# Changing a minibinder against a Pseudomonas transglycosylase SLT domain-containing protein

The target is a transglycosylase SLT domain-containing protein from Pseudomonas.

Target sequence: MATSMISWRLCLLPVLLLAGNAWSVEDPPPAYKAIAIRHGVPPVVLYSVALQESGTRLRGQLVPWPWTLNVAGTGYRFATRADACRALGIAIATAGPARVDVGLGQTNIRSNGHRYSSPCEGLDPYKNLAVTAQILAEQKAKGGNWIDAAGRYHRPAGGAPAAKYRSYFAKHLSRVTGINFEVRNP

Starting binder: MKEVFEKMSEEEKIKVVAAAFGFTQEDAKDPLAAIEDLVELFEANEDVETADAIIEEALEILEKEEQ

Predicted starting complex, target first:
Amino acid sequence: MATSMISWRLCLLPVLLLAGNAWSVEDPPPAYKAIAIRHGVPPVVLYSVALQESGTRLRGQLVPWPWTLNVAGTGYRFATRADACRALGIAIATAGPARVDVGLGQTNIRSNGHRYSSPCEGLDPYKNLAVTAQILAEQKAKGGNWIDAAGRYHRPAGGAPAAKYRSYFAKHLSRVTGINFEVRNP
Amino acid sequence: MKEVFEKMSEEEKIKVVAAAFGFTQEDAKDPLAAIEDLVELFEANEDVETADAIIEEALEILEKEEQ
């Protein structure tokens, strides 16, 4: 039985889950919502990508951390933007831009650094989220659902890395929305 | 709304931006430096339309918490 939410616009599913009762368990914070809407991305999708990419536990809660780098597969979190920016310059020079991801969405410097005026602009959370949303929208335009787009966000070529990413992303999306995507579309 | 934000005290700006990114008010106090960086970048952001939407919803969240 399809138990997807009910809303007044989906009268065909008179689920006992009343219109509006299938709402987000974790309402995306205002910055994620506003930026996602501006770029045609569902807020829960942008927020779930940020949780997947840069989430850290702060007082027991998972929250995306803006001052985050990944360098050659190792994650680094900084207390300030200035420290992250300095580390970013060193990481690019020593590990190479292909092995460095930056900010809330963990945008890759080689593949997407051209979207920024400088590498440290990728540590501007507002611009990083805008770039992340833009990439997600571009991937969605290639077809499939938003879980497919998230997989291509991580690995455009697909394959096992994209499939693994879709699985983790779907778990974040399920928790954020209160809808079980693993049953529907894993 | 960005004009209203720019006239707020620094303490108020920190509360608004913390709410905008889903940080608790306790997070905003420690580590304060991380949140201050968000305020600085928000003020420099030229996308006024997006900034207005962020501020409006952040203020609604803060108002509900005070009640």

Nothing here is measured in a lab: the structures and the effect of every change are computed predictions.

## A34->L + L38->I + F42->V

In the binder's third helix, A34 rests on target W65, L38 on target W67 and P125, and F42 on target Y126, which also hydrogen-bonds to L38's backbone. What's the verdict on changing all three? Unfavorable: predicted binding is far weaker, so the starting design remains the baseline.

L34 spreads across target W65, P66 and W67, but I38 keeps only W67, and binder L41 loses target Y126. Loosening around Y126 may outweigh the added packing.

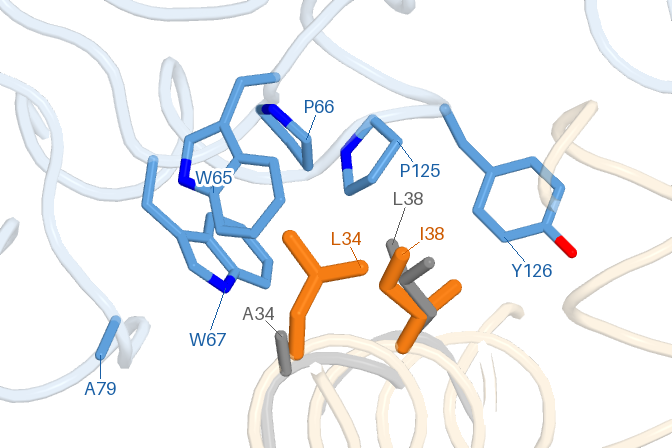
A34->L + L38->I near target W65, W67, P125 and Y126, with old side chains gray, new ones orange and target residues blue. Only one of the repeated predictions is pictured each time, with dashes for its possible hydrogen bonds; the text follows the consensus of the predictions, so the two can differ.

## F42->M

Binder F42 leans on target Y126. Would I regret ordering methionine there? No, predicted binding improves, and this variant becomes the baseline.

M42 still meets Y126. Elsewhere, binder F21 reaches target L104, binder I54 reaches target I35, and binder D30 forms a salt bridge with target R59. A flexible hydrophobic chain may let the surrounding interface settle better than a rigid ring does.

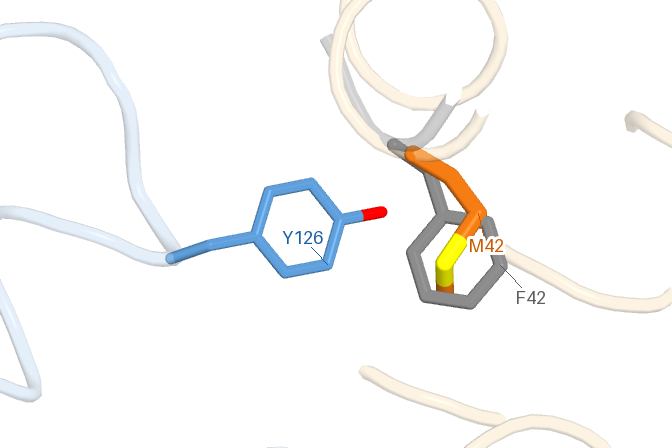
F42->M beside target Y126.

## L32->I

Binder L32, in the third helix, makes no lasting contact with the target. Is isoleucine tolerated without loss of affinity? No, modelled affinity falls, and the change is dropped.

I32 makes no lasting contact either, and binder E40 gains a salt bridge with target R81. The contacts don't explain the loss.

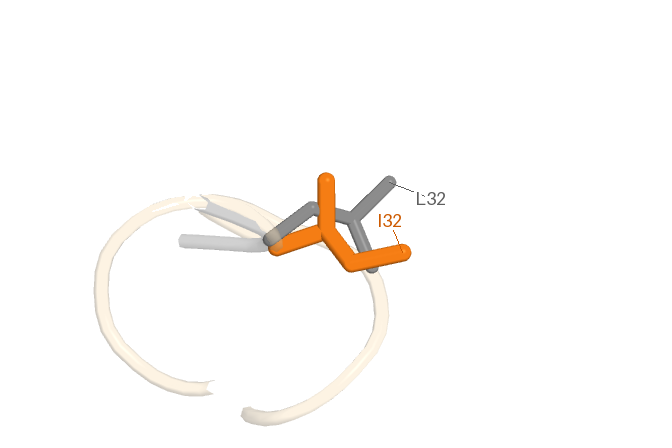
L32->I, with the old binder laid onto the new pose and no target residue close enough to draw.

## L41->F + E49->Y + I54->M

Binder L41 lies against target W67, R81, D124 and Y126. In the fourth helix, E49 pairs with target R38, and I54 covers target P30, A31, A34, I35 and Y126. What do these changes do to affinity? They reduce it sharply in the prediction, so the baseline stands.

F41 adds target P125, but Y49 trades a salt bridge for simple packing, and M54 loses target I35. Binder F21 also loses target Y32 and L104. Lost charge pairing or a disturbed fit could be responsible.

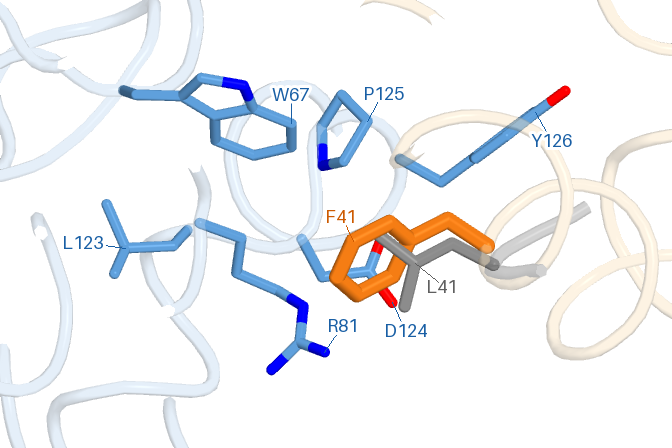
L41->F among target W67, R81, D124, P125 and Y126.

## F21->M + F23->L + E57->Y

F21, in the binder's second helix, nestles among target A31, Y32, L104, P125 and Y126. F23, in the following loop, covers target L58, V63 and W65. Binder E57 touches target P30 and pairs with K33, though it sits near the target's negative D27. Does binding get better or worse? Much worse, the prediction says, and the variant is set aside.

No reliable bound arrangement emerges. Removing two aromatic rings from hydrophobic patches is a plausible cause, though the lost charge could matter too.

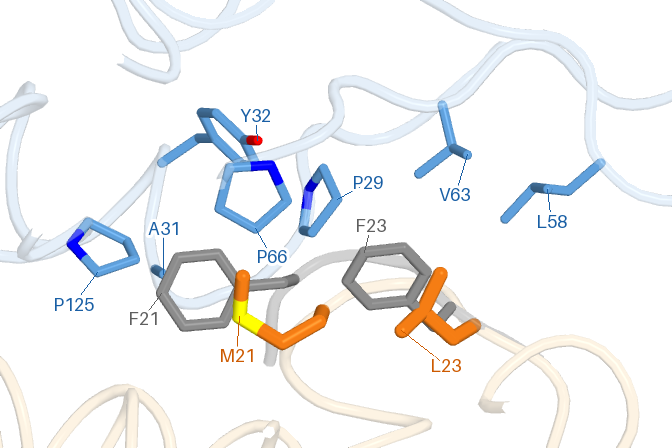
F21->M + F23->L laid onto the earlier pose, near target Y32, L58, V63 and P125.

## F21->T + D30->Q + T50->M

Binder F21 fills the patch around target Y32 and P125, loop residue D30 pairs with target R59, and T50 touches target A34 and I35. Does this combination strengthen or weaken the grip? It greatly weakens the predicted grip, and nothing carries forward.

The binder's placement is too uncertain to read contacts from. Small, polar threonine probably cannot fill in for phenylalanine, but its effect isn't isolated.

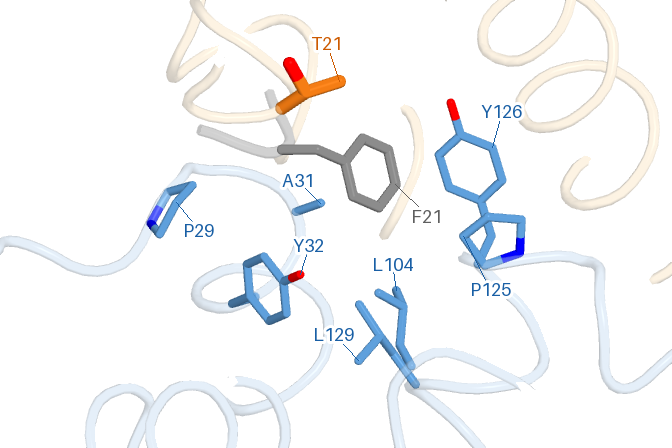
F21->T laid onto the earlier pose, among target A31, Y32, L104, P125 and Y126.

## A20->D

Binder A20, in the second helix, shares a backbone-to-backbone hydrogen bond with target A31. What's the verdict on aspartate? Unfavorable: computed binding is far weaker, so alanine stays.

D20 keeps that bond and adds one to target Y126, but binder L38 loses its own bond to Y126, and the salt bridge from binder D30 to target R59 disappears. Stripping water from a charge in this largely nonpolar spot probably costs more than a hydrogen bond repays.

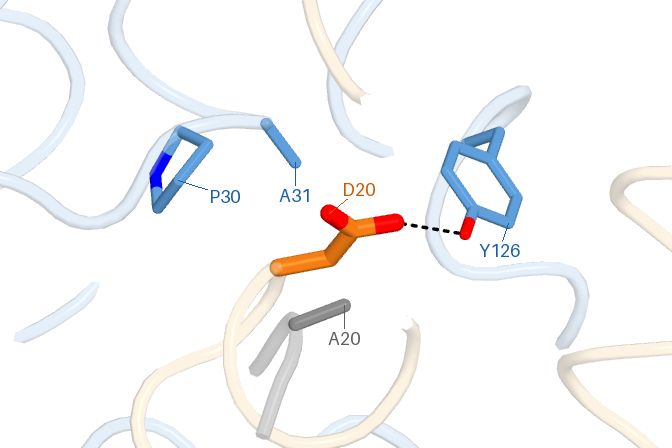
A20->D beside target P30, A31 and Y126.

## F23->Y + E49->L + T50->S

Binder F23 covers target L58, V63 and W65, E49 pairs with target R38, and T50 meets target A34 and I35. Would I regret ordering this variant? Probably: predicted binding is much worse, and the baseline holds.

The binder docks differently. Y23 hydrogen-bonds to the backbone of target P64 and lies on W65 and P66, leaving L58 and V63. L49 has no stable partner, and S50 only grazes target A34. Weakening two separate patches may explain the shift.

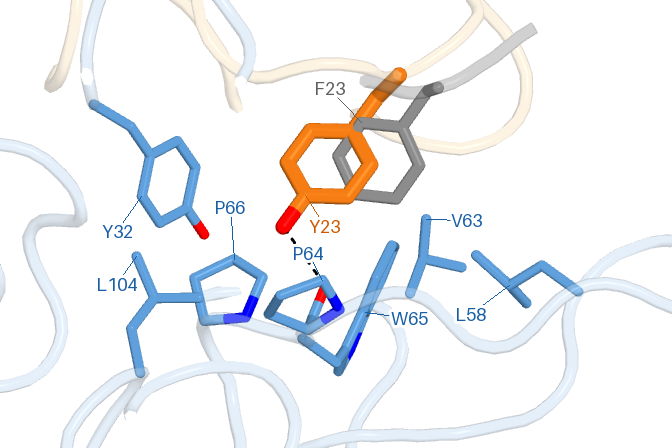
F23->Y near target L58, V63, P64, W65 and P66.

## A20->V + F21->M + D30->H

Binder A20 bonds to the backbone of target A31, F21 occupies the hydrophobic patch next door, and D30 pairs with target R59. Are these changes tolerated? No, much of the expected affinity is lost, and none is kept.

The prediction settles on no trustworthy pose. Every variant replacing F21 has behaved this way, which suggests an anchoring role, although other changes always came along.

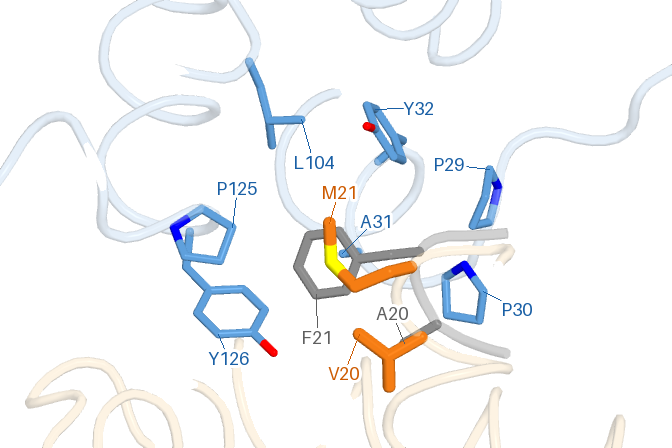
F21->M + A20->V near target A31, Y32, L104, P125 and Y126.

## E10->L + A34->E + E36->K

Binder E10 and E36, in the second and third helices, have no regular target partners, while binder A34 rests on target W65 and W67. What does this trio do to affinity? It raises predicted affinity, giving a new baseline.

E34 uses its backbone to hydrogen-bond with target W67 and A79, and it touches T80. Binder A33 and I35 now reach target W65, while L10 and K36 stay out of contact. This stretch of helix may be better seated, but no single change can take the credit.

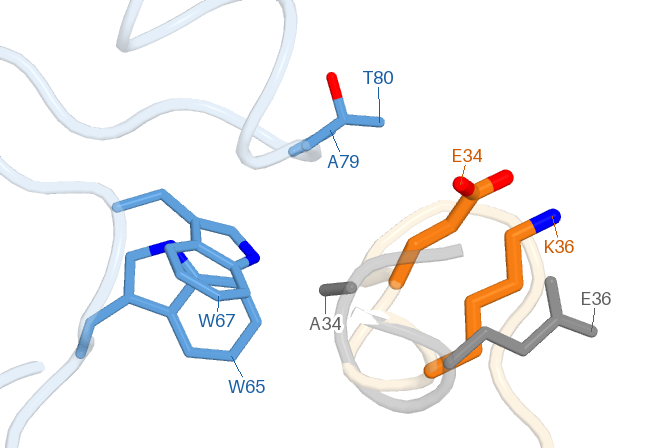
A34->E + E36->K with target W65, W67, A79 and T80.

## L32->I + E34->A + I35->F

Binder L32 now brushes target A79, E34 engages target W67, A79 and T80, and binder I35 lies on target W65. Is binding better or worse after these changes? Better, by the prediction, and all three enter the baseline.

The restored A34 keeps the backbone bond to target W67, so that bond doesn't require glutamate. F35 lies against target W65, and binder G22 and T24 engage target R59, although D30 loses its salt bridge there. Aromatic packing against tryptophan is a plausible gain. I32, unfavorable alone earlier, has no lasting contact and may just be a passenger.

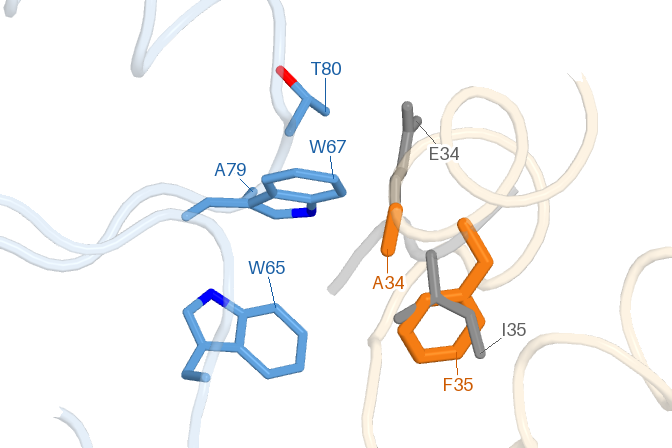
E34->A + I35->F near target W65, W67, A79 and T80.

## A34->I

Binder A34 holds target W67 through a backbone hydrogen bond. Does isoleucine strengthen or weaken the grip? It weakens the modelled grip severely, so alanine remains.

I34 presses against target W65, P66 and W67, but the hydrogen bond goes, as do the contacts from binder G22 and T24 to target R59. A branched hydrophobic chain may prop the helix away. Leucine made the same contacts in an unfavorable variant, whereas glutamate reached toward target T80 and allowed the bond.

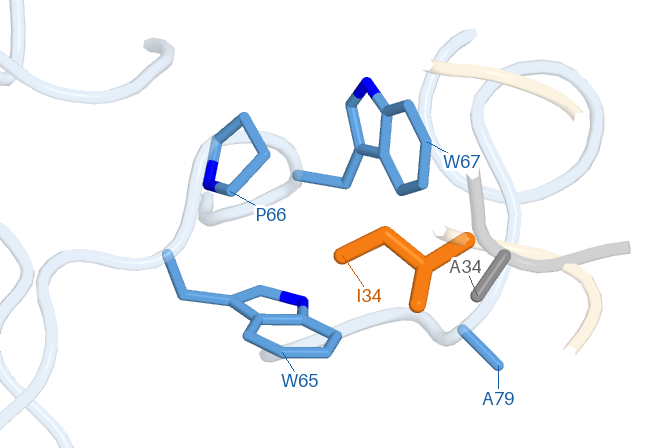
A34->I beside target W65, P66, W67 and A79.

## F35->H + L41->V + E57->Y

Binder F35 sits on target W65, L41 on target R81, D124 and Y126, and E57 pairs with target K33. What's the verdict here? Unfavorable: predicted binding is far weaker, and the baseline is unchanged.

There is no dependable pose to inspect. A more polar ring, a shorter hydrophobic chain and a missing charge could each contribute.

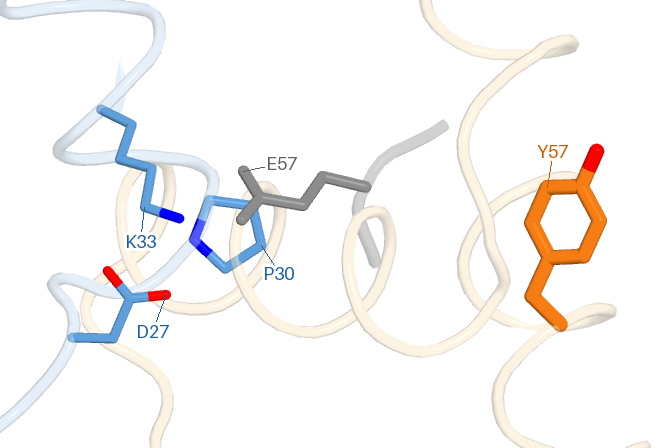
E57->Y laid onto the earlier pose, near target D27, P30 and K33.

## F23->I + A33->N + I61->L

Binder F23 spans target L58, V63, W65 and P66, A33 skims target T80, and I61, in the fourth helix, touches target P30. Is this an order I'd regret? Probably: computed binding gets worse, and the variant is dropped.

N33 and L61 keep their predecessors' contacts, but I23 loses target L58 and V63. Binder G22 also loses target R59, and F35 loses target W65. Isoleucine seems too short to span the patch.

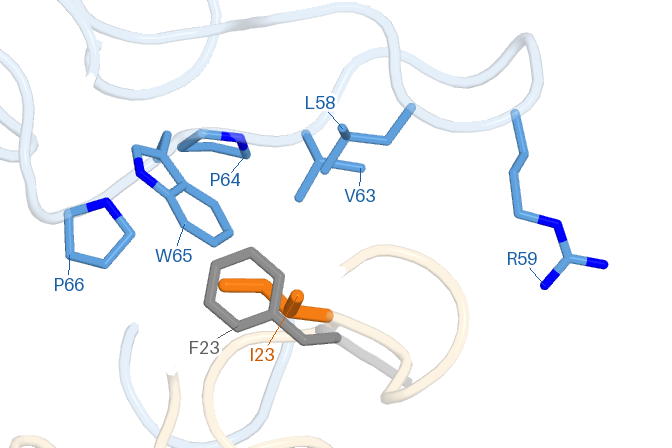
F23->I near target L58, R59, V63, W65 and P66.

## F23->N + D27->V + A33->L

Binder F23 covers that same patch, binder D27 in the loop touches target L58 and forms a salt bridge with R59, and A33 skims target T80. What happens to affinity with these changes? It falls steeply in the prediction, so the baseline stays.

N23 only grazes target V63, V27 loses contact, and L33 just brushes target A79. Binder G22 and T24 release target R59 too. The loop has probably lost both its hydrophobic and its electrostatic hold.

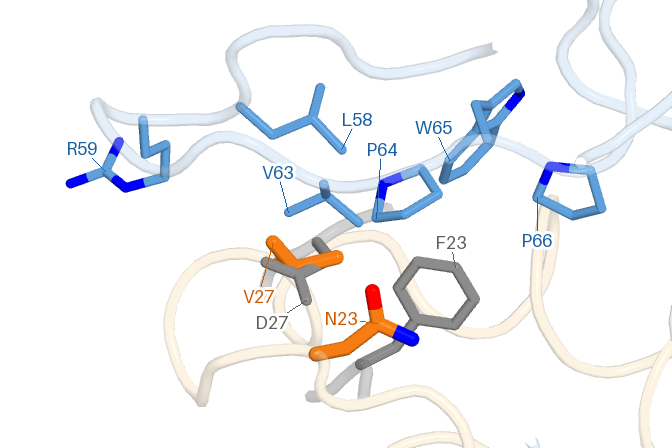
F23->N + D27->V near target L58, R59, V63 and W65.

## What this target wants from a binder

The best design is the baseline reached with L32->I + E34->A + I35->F. It differs from the start by E10->L + L32->I + I35->F + E36->K + F42->M and is predicted to bind far better, with a confidently modelled interface.

Final binder: MKEVFEKMSLEEKIKVVAAAFGFTQEDAKDPIAAFKDLVELMEANEDVETADAIIEEALEILEKEEQ

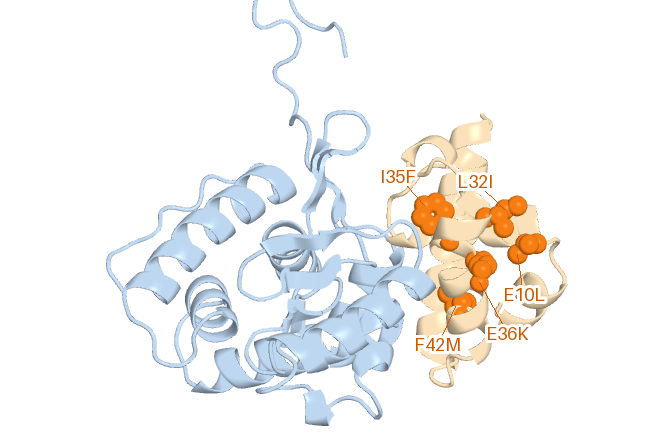
The final complex, with the target pale blue, the binder pale orange and side chains that differ from the start as orange spheres.

The predictions favor hydrophobic cover around target P125 and Y126, supplied by phenylalanine at binder position 21, leucines at 38 and 41, isoleucine at 54 and flexible methionine at 42. That methionine is the only improvement shown on its own. They also favor phenylalanine at 23, spanning target L58, V63, W65 and P66, and, less certainly, another at 35 against W65.

Alanine suits binder positions 20 and 34, where the backbone hydrogen-bonds to target A31 and W67. Acidic binder residues D27, D47 and E57 pair with target R59, R38 and K33 respectively, though none is tested alone.

The predictions argue most directly against aspartate at binder position 20 and isoleucine at 34. Combined variants also warn against replacing F21 or F23, or removing the acids that face target R59 and K33. A new contact is a poor bargain if it displaces the packing and backbone hydrogen bonds already in place.